The target is a four helix bundle protein from Bdellovibrionales, possibly one domain of a larger protein.

Target sequence: MARSKHLKIYQDAYHFTRELYRIKLKLPKALKYDLGEQISSSALRMLKGVVVANGSKNKNSSLQVVTLEIEVIWVFLRMLLDLQGISKGEFNLLSERLVEISKQNNNWRSWAKKVDTAVEIV

Starting nanobody, numbered sequentially along the chain: QVQLQESGGGLVQAGGSLRLSCAASERVLQYMVVGWFRQAPGREREFLAQIDSFDGKTYYAESVKDRTTISRDNAKNTVYLEMNNLNADDTGIYFCAAQFVPKGFKASDYSYWGQGTQVTVSS

Nothing here is measured in a lab: the structures are computed, and every effect is a prediction drawn from them.

The first mutant changes valine 101 to leucine in the nanobody's CDR3, where the valine rests against the target's Lys88 and Phe91. This swap is predicted to be very harmful. The mutant cannot be placed reliably on the target, so there are no new contacts to read. Leucine is just as hydrophobic, which suggests that length or branching matters here. The starting design remains the reference, the best design so far.

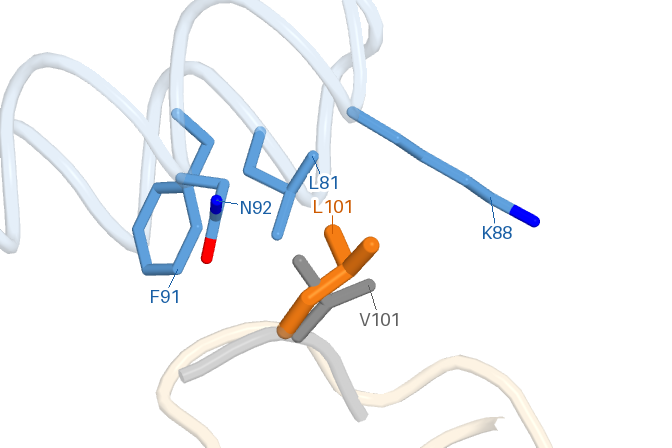
Valine 101 to leucine near Leu81, Lys88, Phe91 and Asn92, with the old side chain gray, the new one orange and target residues blue. Throughout, dashed lines are the polar contacts of just the one model drawn; a bond that most other predictions lack is treated as absent in the text.

Next come tyrosine 31 to leucine in CDR1 and proline 102 to glycine in CDR3. Tyr31 lies against the target's Trp74, while Pro102 only grazes its Arg78 and Lys88. Together they are predicted to be strongly harmful, and the binding mode becomes uncertain. Losing an aromatic partner for Trp74 could be responsible, as could a floppier loop. Neither swap is kept.

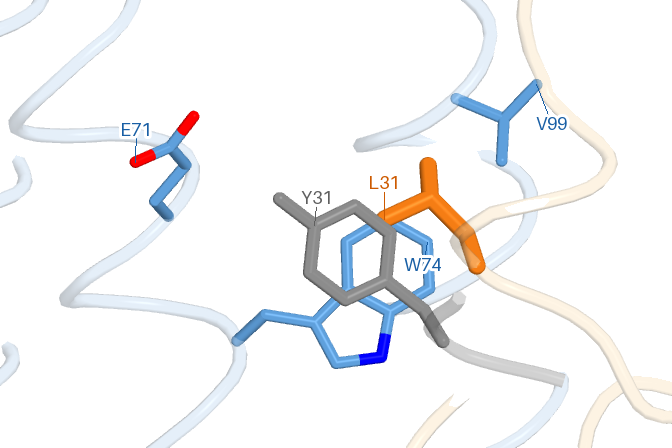
Tyrosine 31 to leucine, with the target's Glu71, Trp74 and Val99.

Another mutant combines aspartate 52 to tyrosine in CDR2 with phenylalanine 100 to tryptophan in CDR3. Asp52 forms a salt bridge with the target's Arg78, and Phe100 spreads over its Trp74, Phe91, Ser95, Glu96 and Val99. The pair is predicted to do major harm, with no trustworthy complex to inspect. It removes a charge and adds bulk in two places, so the cause is ambiguous. The reference stays.

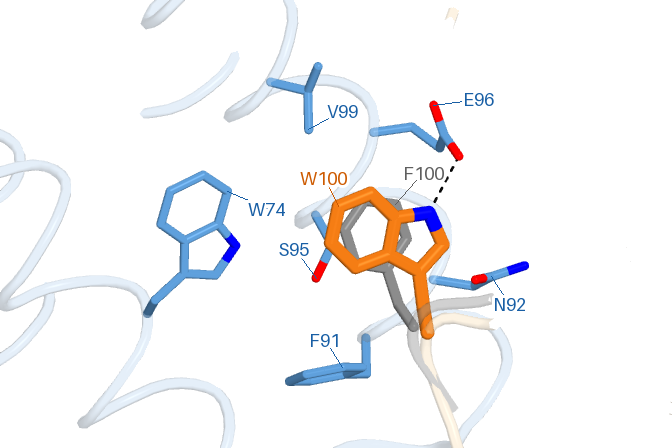
Phenylalanine 100 to tryptophan, with the target's Trp74, Phe91, Asn92, Ser95, Glu96 and Val99.

Aspartate 52 to tyrosine is then tried alone, again replacing the salt-bridge partner of the target's Arg78. It is predicted to be very harmful by itself, leaving the nanobody's placement unresolved. A large neutral ring probably cannot stand in for a compact carboxylate beside arginine, and the swap is dropped. Since it is enough to cause a large loss, the previous mutant tells us little about tryptophan at 100.

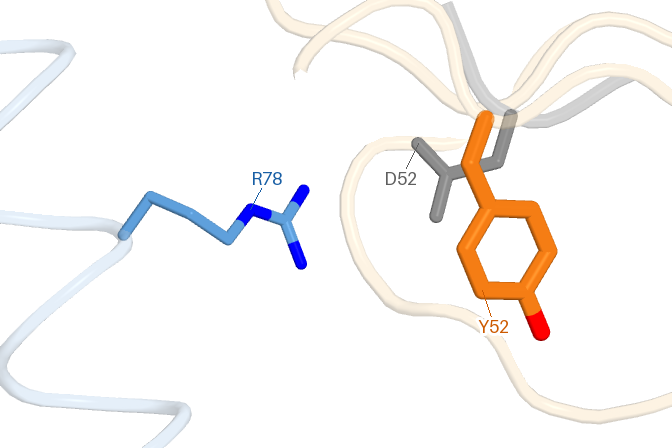
Aspartate 52 to tyrosine beside the target's Arg78.

Two CDR3 swaps follow: proline 102 to asparagine and serine 111 to arginine. The proline skims the target's Arg78 and Lys88, and the serine hardly reaches its Asn92 and Glu96. This combination is predicted to be helpful and becomes the reference. Asn102 makes a backbone hydrogen bond with Lys88, and Arg111 forms a salt bridge with Glu96. Two marginal positions now have definite polar partners, which plausibly explains the gain, though neither swap can be credited separately.

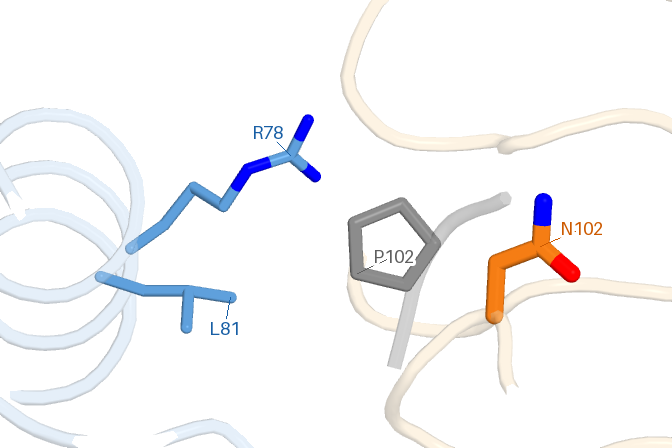
Proline 102 to asparagine, with the target's Arg78 and Leu81.

In CDR1, glutamate 26 to leucine replaces a residue that leans on the target's Lys103 without forming a salt bridge. The change is predicted to be helpful, so it joins the reference. Leu26 touches the same lysine, and the contacts alone do not explain the improvement. Lysine has a long hydrocarbon stem beneath its charge, and leucine may simply suit that surface better.

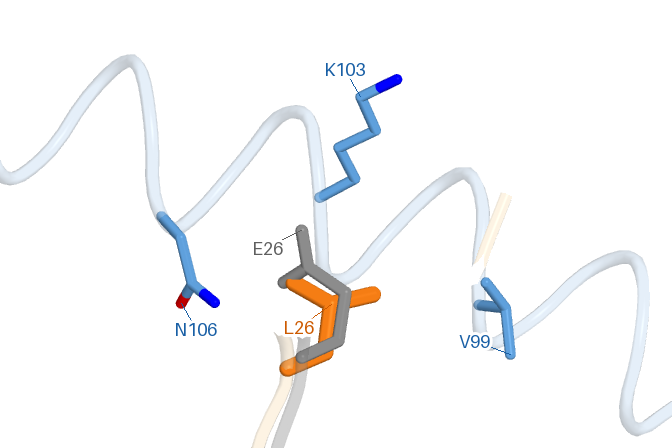
Glutamate 26 to leucine, with the target's Val99, Lys103 and Asn106.

Phenylalanine 100 to asparagine puts a small amide in place of the CDR3 ring that covers the target's Trp74, Phe91, Ser95, Glu96 and Val99. This is predicted to be helpful, and it is carried forward. Asn100 hydrogen bonds to Asn92 and Glu96 and nestles against Asn92 and Ser95. Other nanobody residues gain contacts too: Phe54 with the target's Val75, Val101 with Phe91, and Arg111 with Glu96. The amide seems to match the polar part of this patch while letting the surrounding loops settle closer.

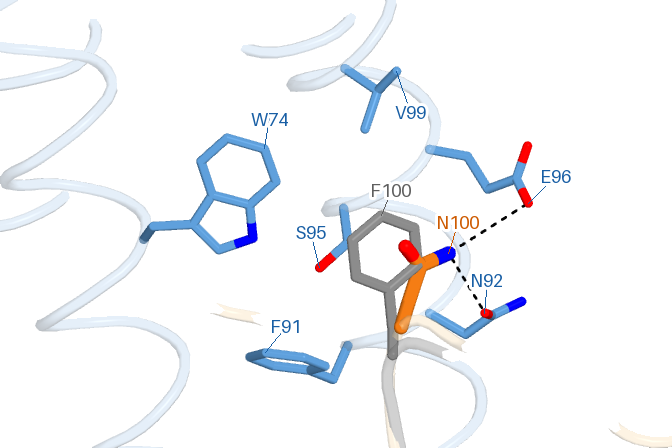
Phenylalanine 100 to asparagine, with the target's Trp74, Phe91, Asn92, Ser95, Glu96 and Val99.

Valine 28 to leucine lengthens a CDR1 side chain that touches the target's Trp74. The swap is predicted to be harmful, so valine stays. Leu28 does reach more of the target, adding Ile70, Glu71 and Val99, while the nanobody's Arg27 gains a salt bridge with Glu71 and its Leu26 meets Ser102. However, Asn100 loses its hold on Asn92, and framework residue Val2 comes off Val99. The extra bulk probably shifts the nanobody, trading useful contacts for less useful ones.

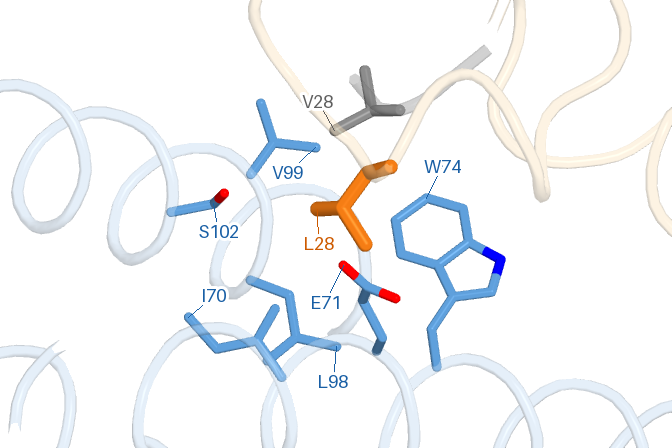
Valine 28 to leucine, with the target's Ile70, Glu71, Trp74, Leu98, Val99 and Ser102.

The next mutant pairs tyrosine 31 to alanine with asparagine 100 to tyrosine. Tyr31 sits against the target's Trp74, and Asn100 hydrogen bonds to its Asn92 and Glu96. The predicted effect is severely harmful, and both swaps are discarded. Ala31 still touches Trp74, with much less surface to offer. Tyr100 covers Phe91, Asn92, Ser95, Glu96 and Val99 but makes neither hydrogen bond, and Arg111 fits less closely against Glu96. Either swap could account for the loss.

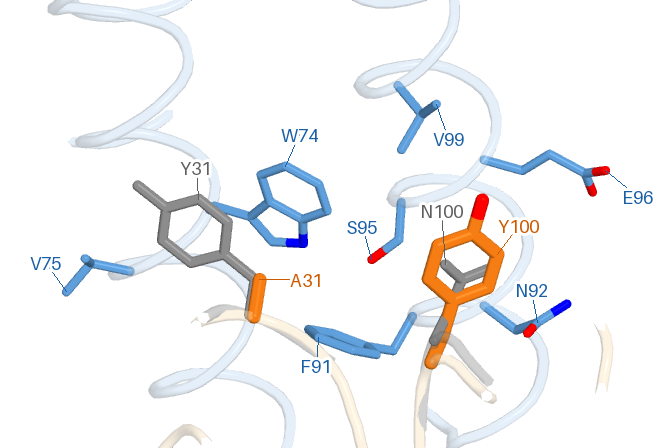
Asparagine 100 to tyrosine and tyrosine 31 to alanine, with the target's Trp74, Val75, Phe91, Asn92, Ser95, Glu96 and Val99.

Asparagine 100 to serine shortens the side chain that links the target's Asn92 and Glu96. Harm is predicted here, and the reference is unchanged. Ser100 keeps a hydrogen bond to Asn92 but loses the one to Glu96 and the snug fit against Asn92 and Ser95. Arg111 also loosens against Glu96. Serine is apparently too short to serve both partners.

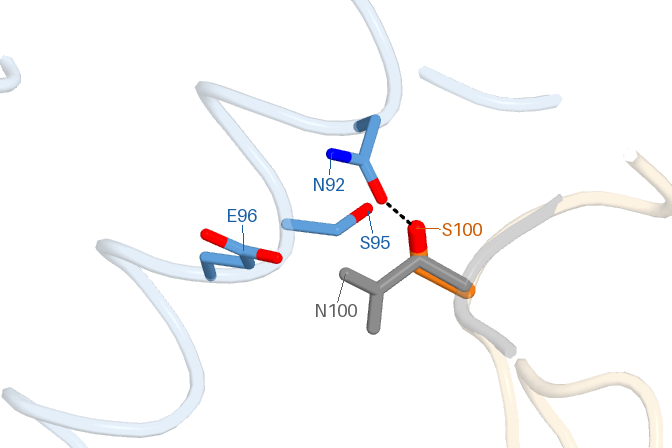
Asparagine 100 to serine, with the target's Asn92, Ser95 and Glu96.

Leucine 26 to lysine comes together with arginine 111 to lysine. In the reference, Leu26 contacts the target's Lys103 and Asn106, and Arg111 is salt bridged to its Glu96. These swaps are predicted to be very harmful, yield no dependable binding mode, and are not kept. Lys26 would bring a positive charge near Lys103, and Lys111 lacks arginine's broad guanidinium group, but their effects cannot be separated.

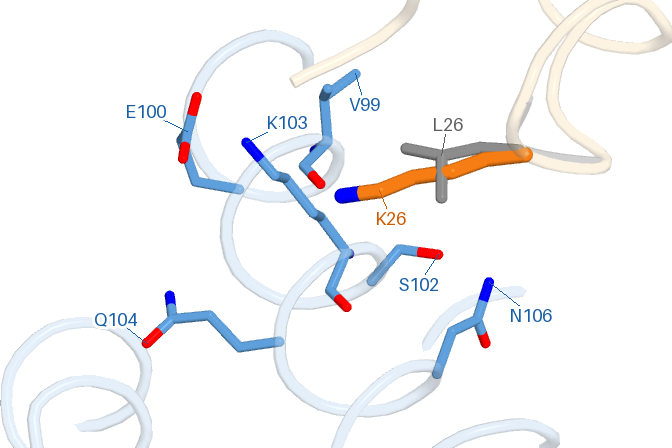
Leucine 26 to lysine, overlaid on the earlier design's pose, with the target's Val99, Glu100, Ser102, Lys103, Gln104 and Asn106.

In CDR2, phenylalanine 54 to histidine alters a ring that lies across the target's Val75 and Arg78. Substantial harm is predicted, so phenylalanine stays. His54 keeps Arg78 but loses Val75. Further away, the nanobody's Val28 leaves Trp74, and both Asn100 and Arg111 lose contacts with Glu96. The smaller, more polar ring is likely a poor cover for valine, with consequences across the interface.

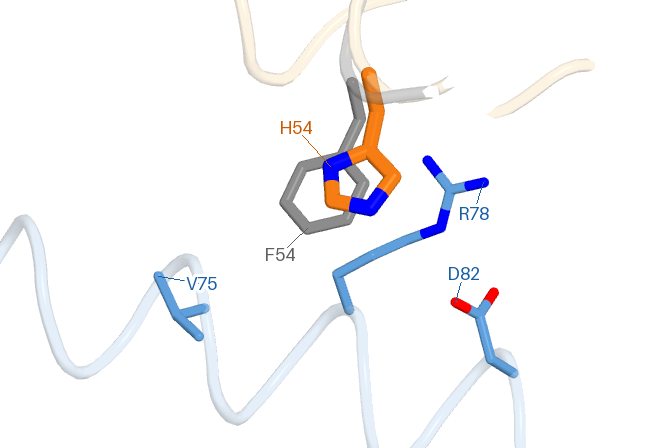
Phenylalanine 54 to histidine, with the target's Val75, Arg78 and Asp82.

Asparagine 100 to lysine places a positive charge where the amide bonds to the target's Asn92 and Glu96. It is predicted to be strongly harmful and is left behind. Locally it looks attractive, since Lys100 hydrogen bonds to Asn92 and forms a salt bridge with Glu96. Yet the nanobody's Val28 loses Trp74 and its Phe54 loses Val75. Accommodating the long side chain may pull the other loops off their hydrophobic partners.

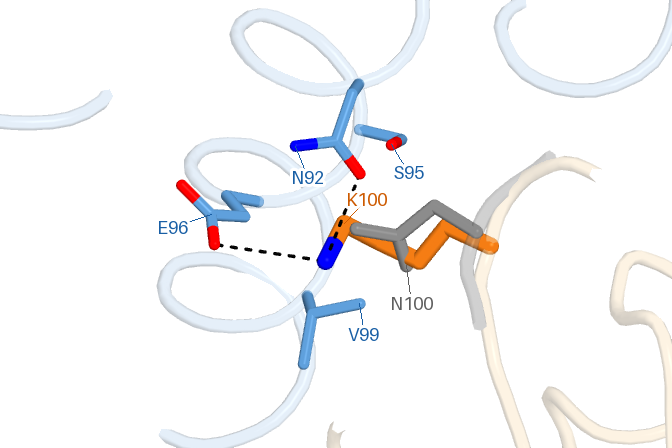
Asparagine 100 to lysine, with the target's Asn92, Ser95, Glu96 and Val99.

Valine 101 to glutamate introduces a negative charge at the CDR3 position touching the target's Lys88 and Phe91. This swap is predicted to be very harmful, and valine is retained. Glu101 touches both residues but forms no salt bridge with the lysine. Meanwhile Phe54 loses Val75, and Asn100 loses its hydrogen bond to Glu96 and its close fit with Asn92. Taken with the leucine result, this suggests a site suited to a short, branched hydrophobic residue.

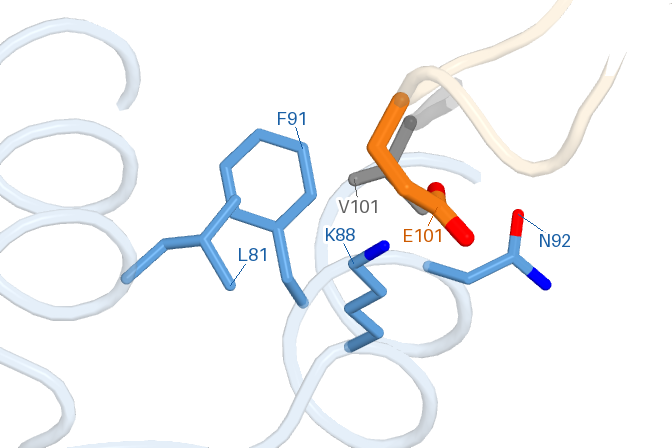
Valine 101 to glutamate, with the target's Leu81, Lys88, Phe91 and Asn92.

Tyrosine 31 to asparagine replaces the CDR1 ring next to the target's Trp74. The prediction is a large harmful effect, so the reference holds. Asn31 still reaches Trp74, but the nanobody's Val2 loses Val99, Phe54 loses Val75, and Asn100 loses its bond to Glu96. The ring probably helps seat the whole nanobody. That also fits the leucine and alanine mutants at this position, although each carried a second swap.

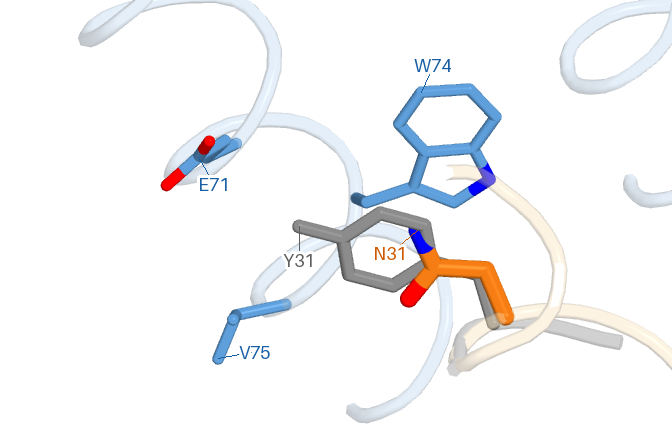
Tyrosine 31 to asparagine, with the target's Glu71, Trp74 and Val75.

The best design overall carries glutamate 26 to leucine, phenylalanine 100 to asparagine, proline 102 to asparagine and serine 111 to arginine. It is predicted to be far better than the start, with a confidently modelled interface.

Final sequence: QVQLQESGGGLVQAGGSLRLSCAASLRVLQYMVVGWFRQAPGREREFLAQIDSFDGKTYYAESVKDRTTISRDNAKNTVYLEMNNLNADDTGIYFCAAQNVNKGFKASDYRYWGQGTQVTVSS

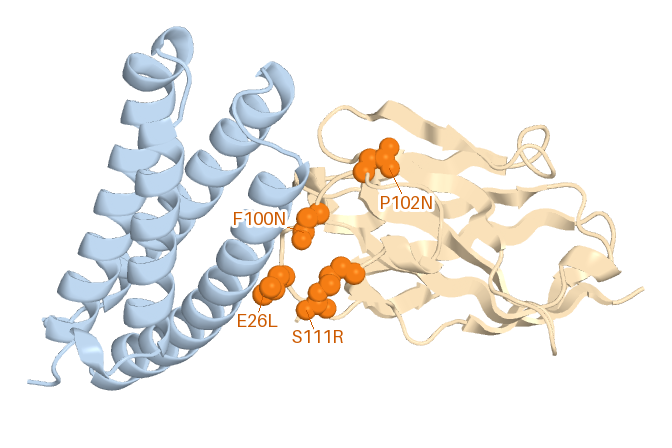
The final complex, with the target pale blue, the nanobody pale orange and side chains that differ from the start as orange spheres.

Against this target, the predictions favor closely fitted hydrophobic contacts: Tyr31 and Val28 on the target's Trp74, Phe54 on Val75 and Arg78, Val101 on Lys88 and Phe91, and Leu26 on Lys103 and Asn106. The target's Arg78 is served by acidic partners, Asp52 and also Asp55, though the latter is untested. At nanobody position 100, an amide that reaches both Asn92 and Glu96 does best. Arg111 facing Glu96 and Asn102 bonding to Lys88 through the backbone are favored as a pair.

The predictions argue against lengthening the valines at 28 and 101, putting small polar residues at 31 or 54, trading the acid at 52 for a ring, or placing lysine at 100. An added contact or salt bridge is a poor bargain when the other loops lose their fit.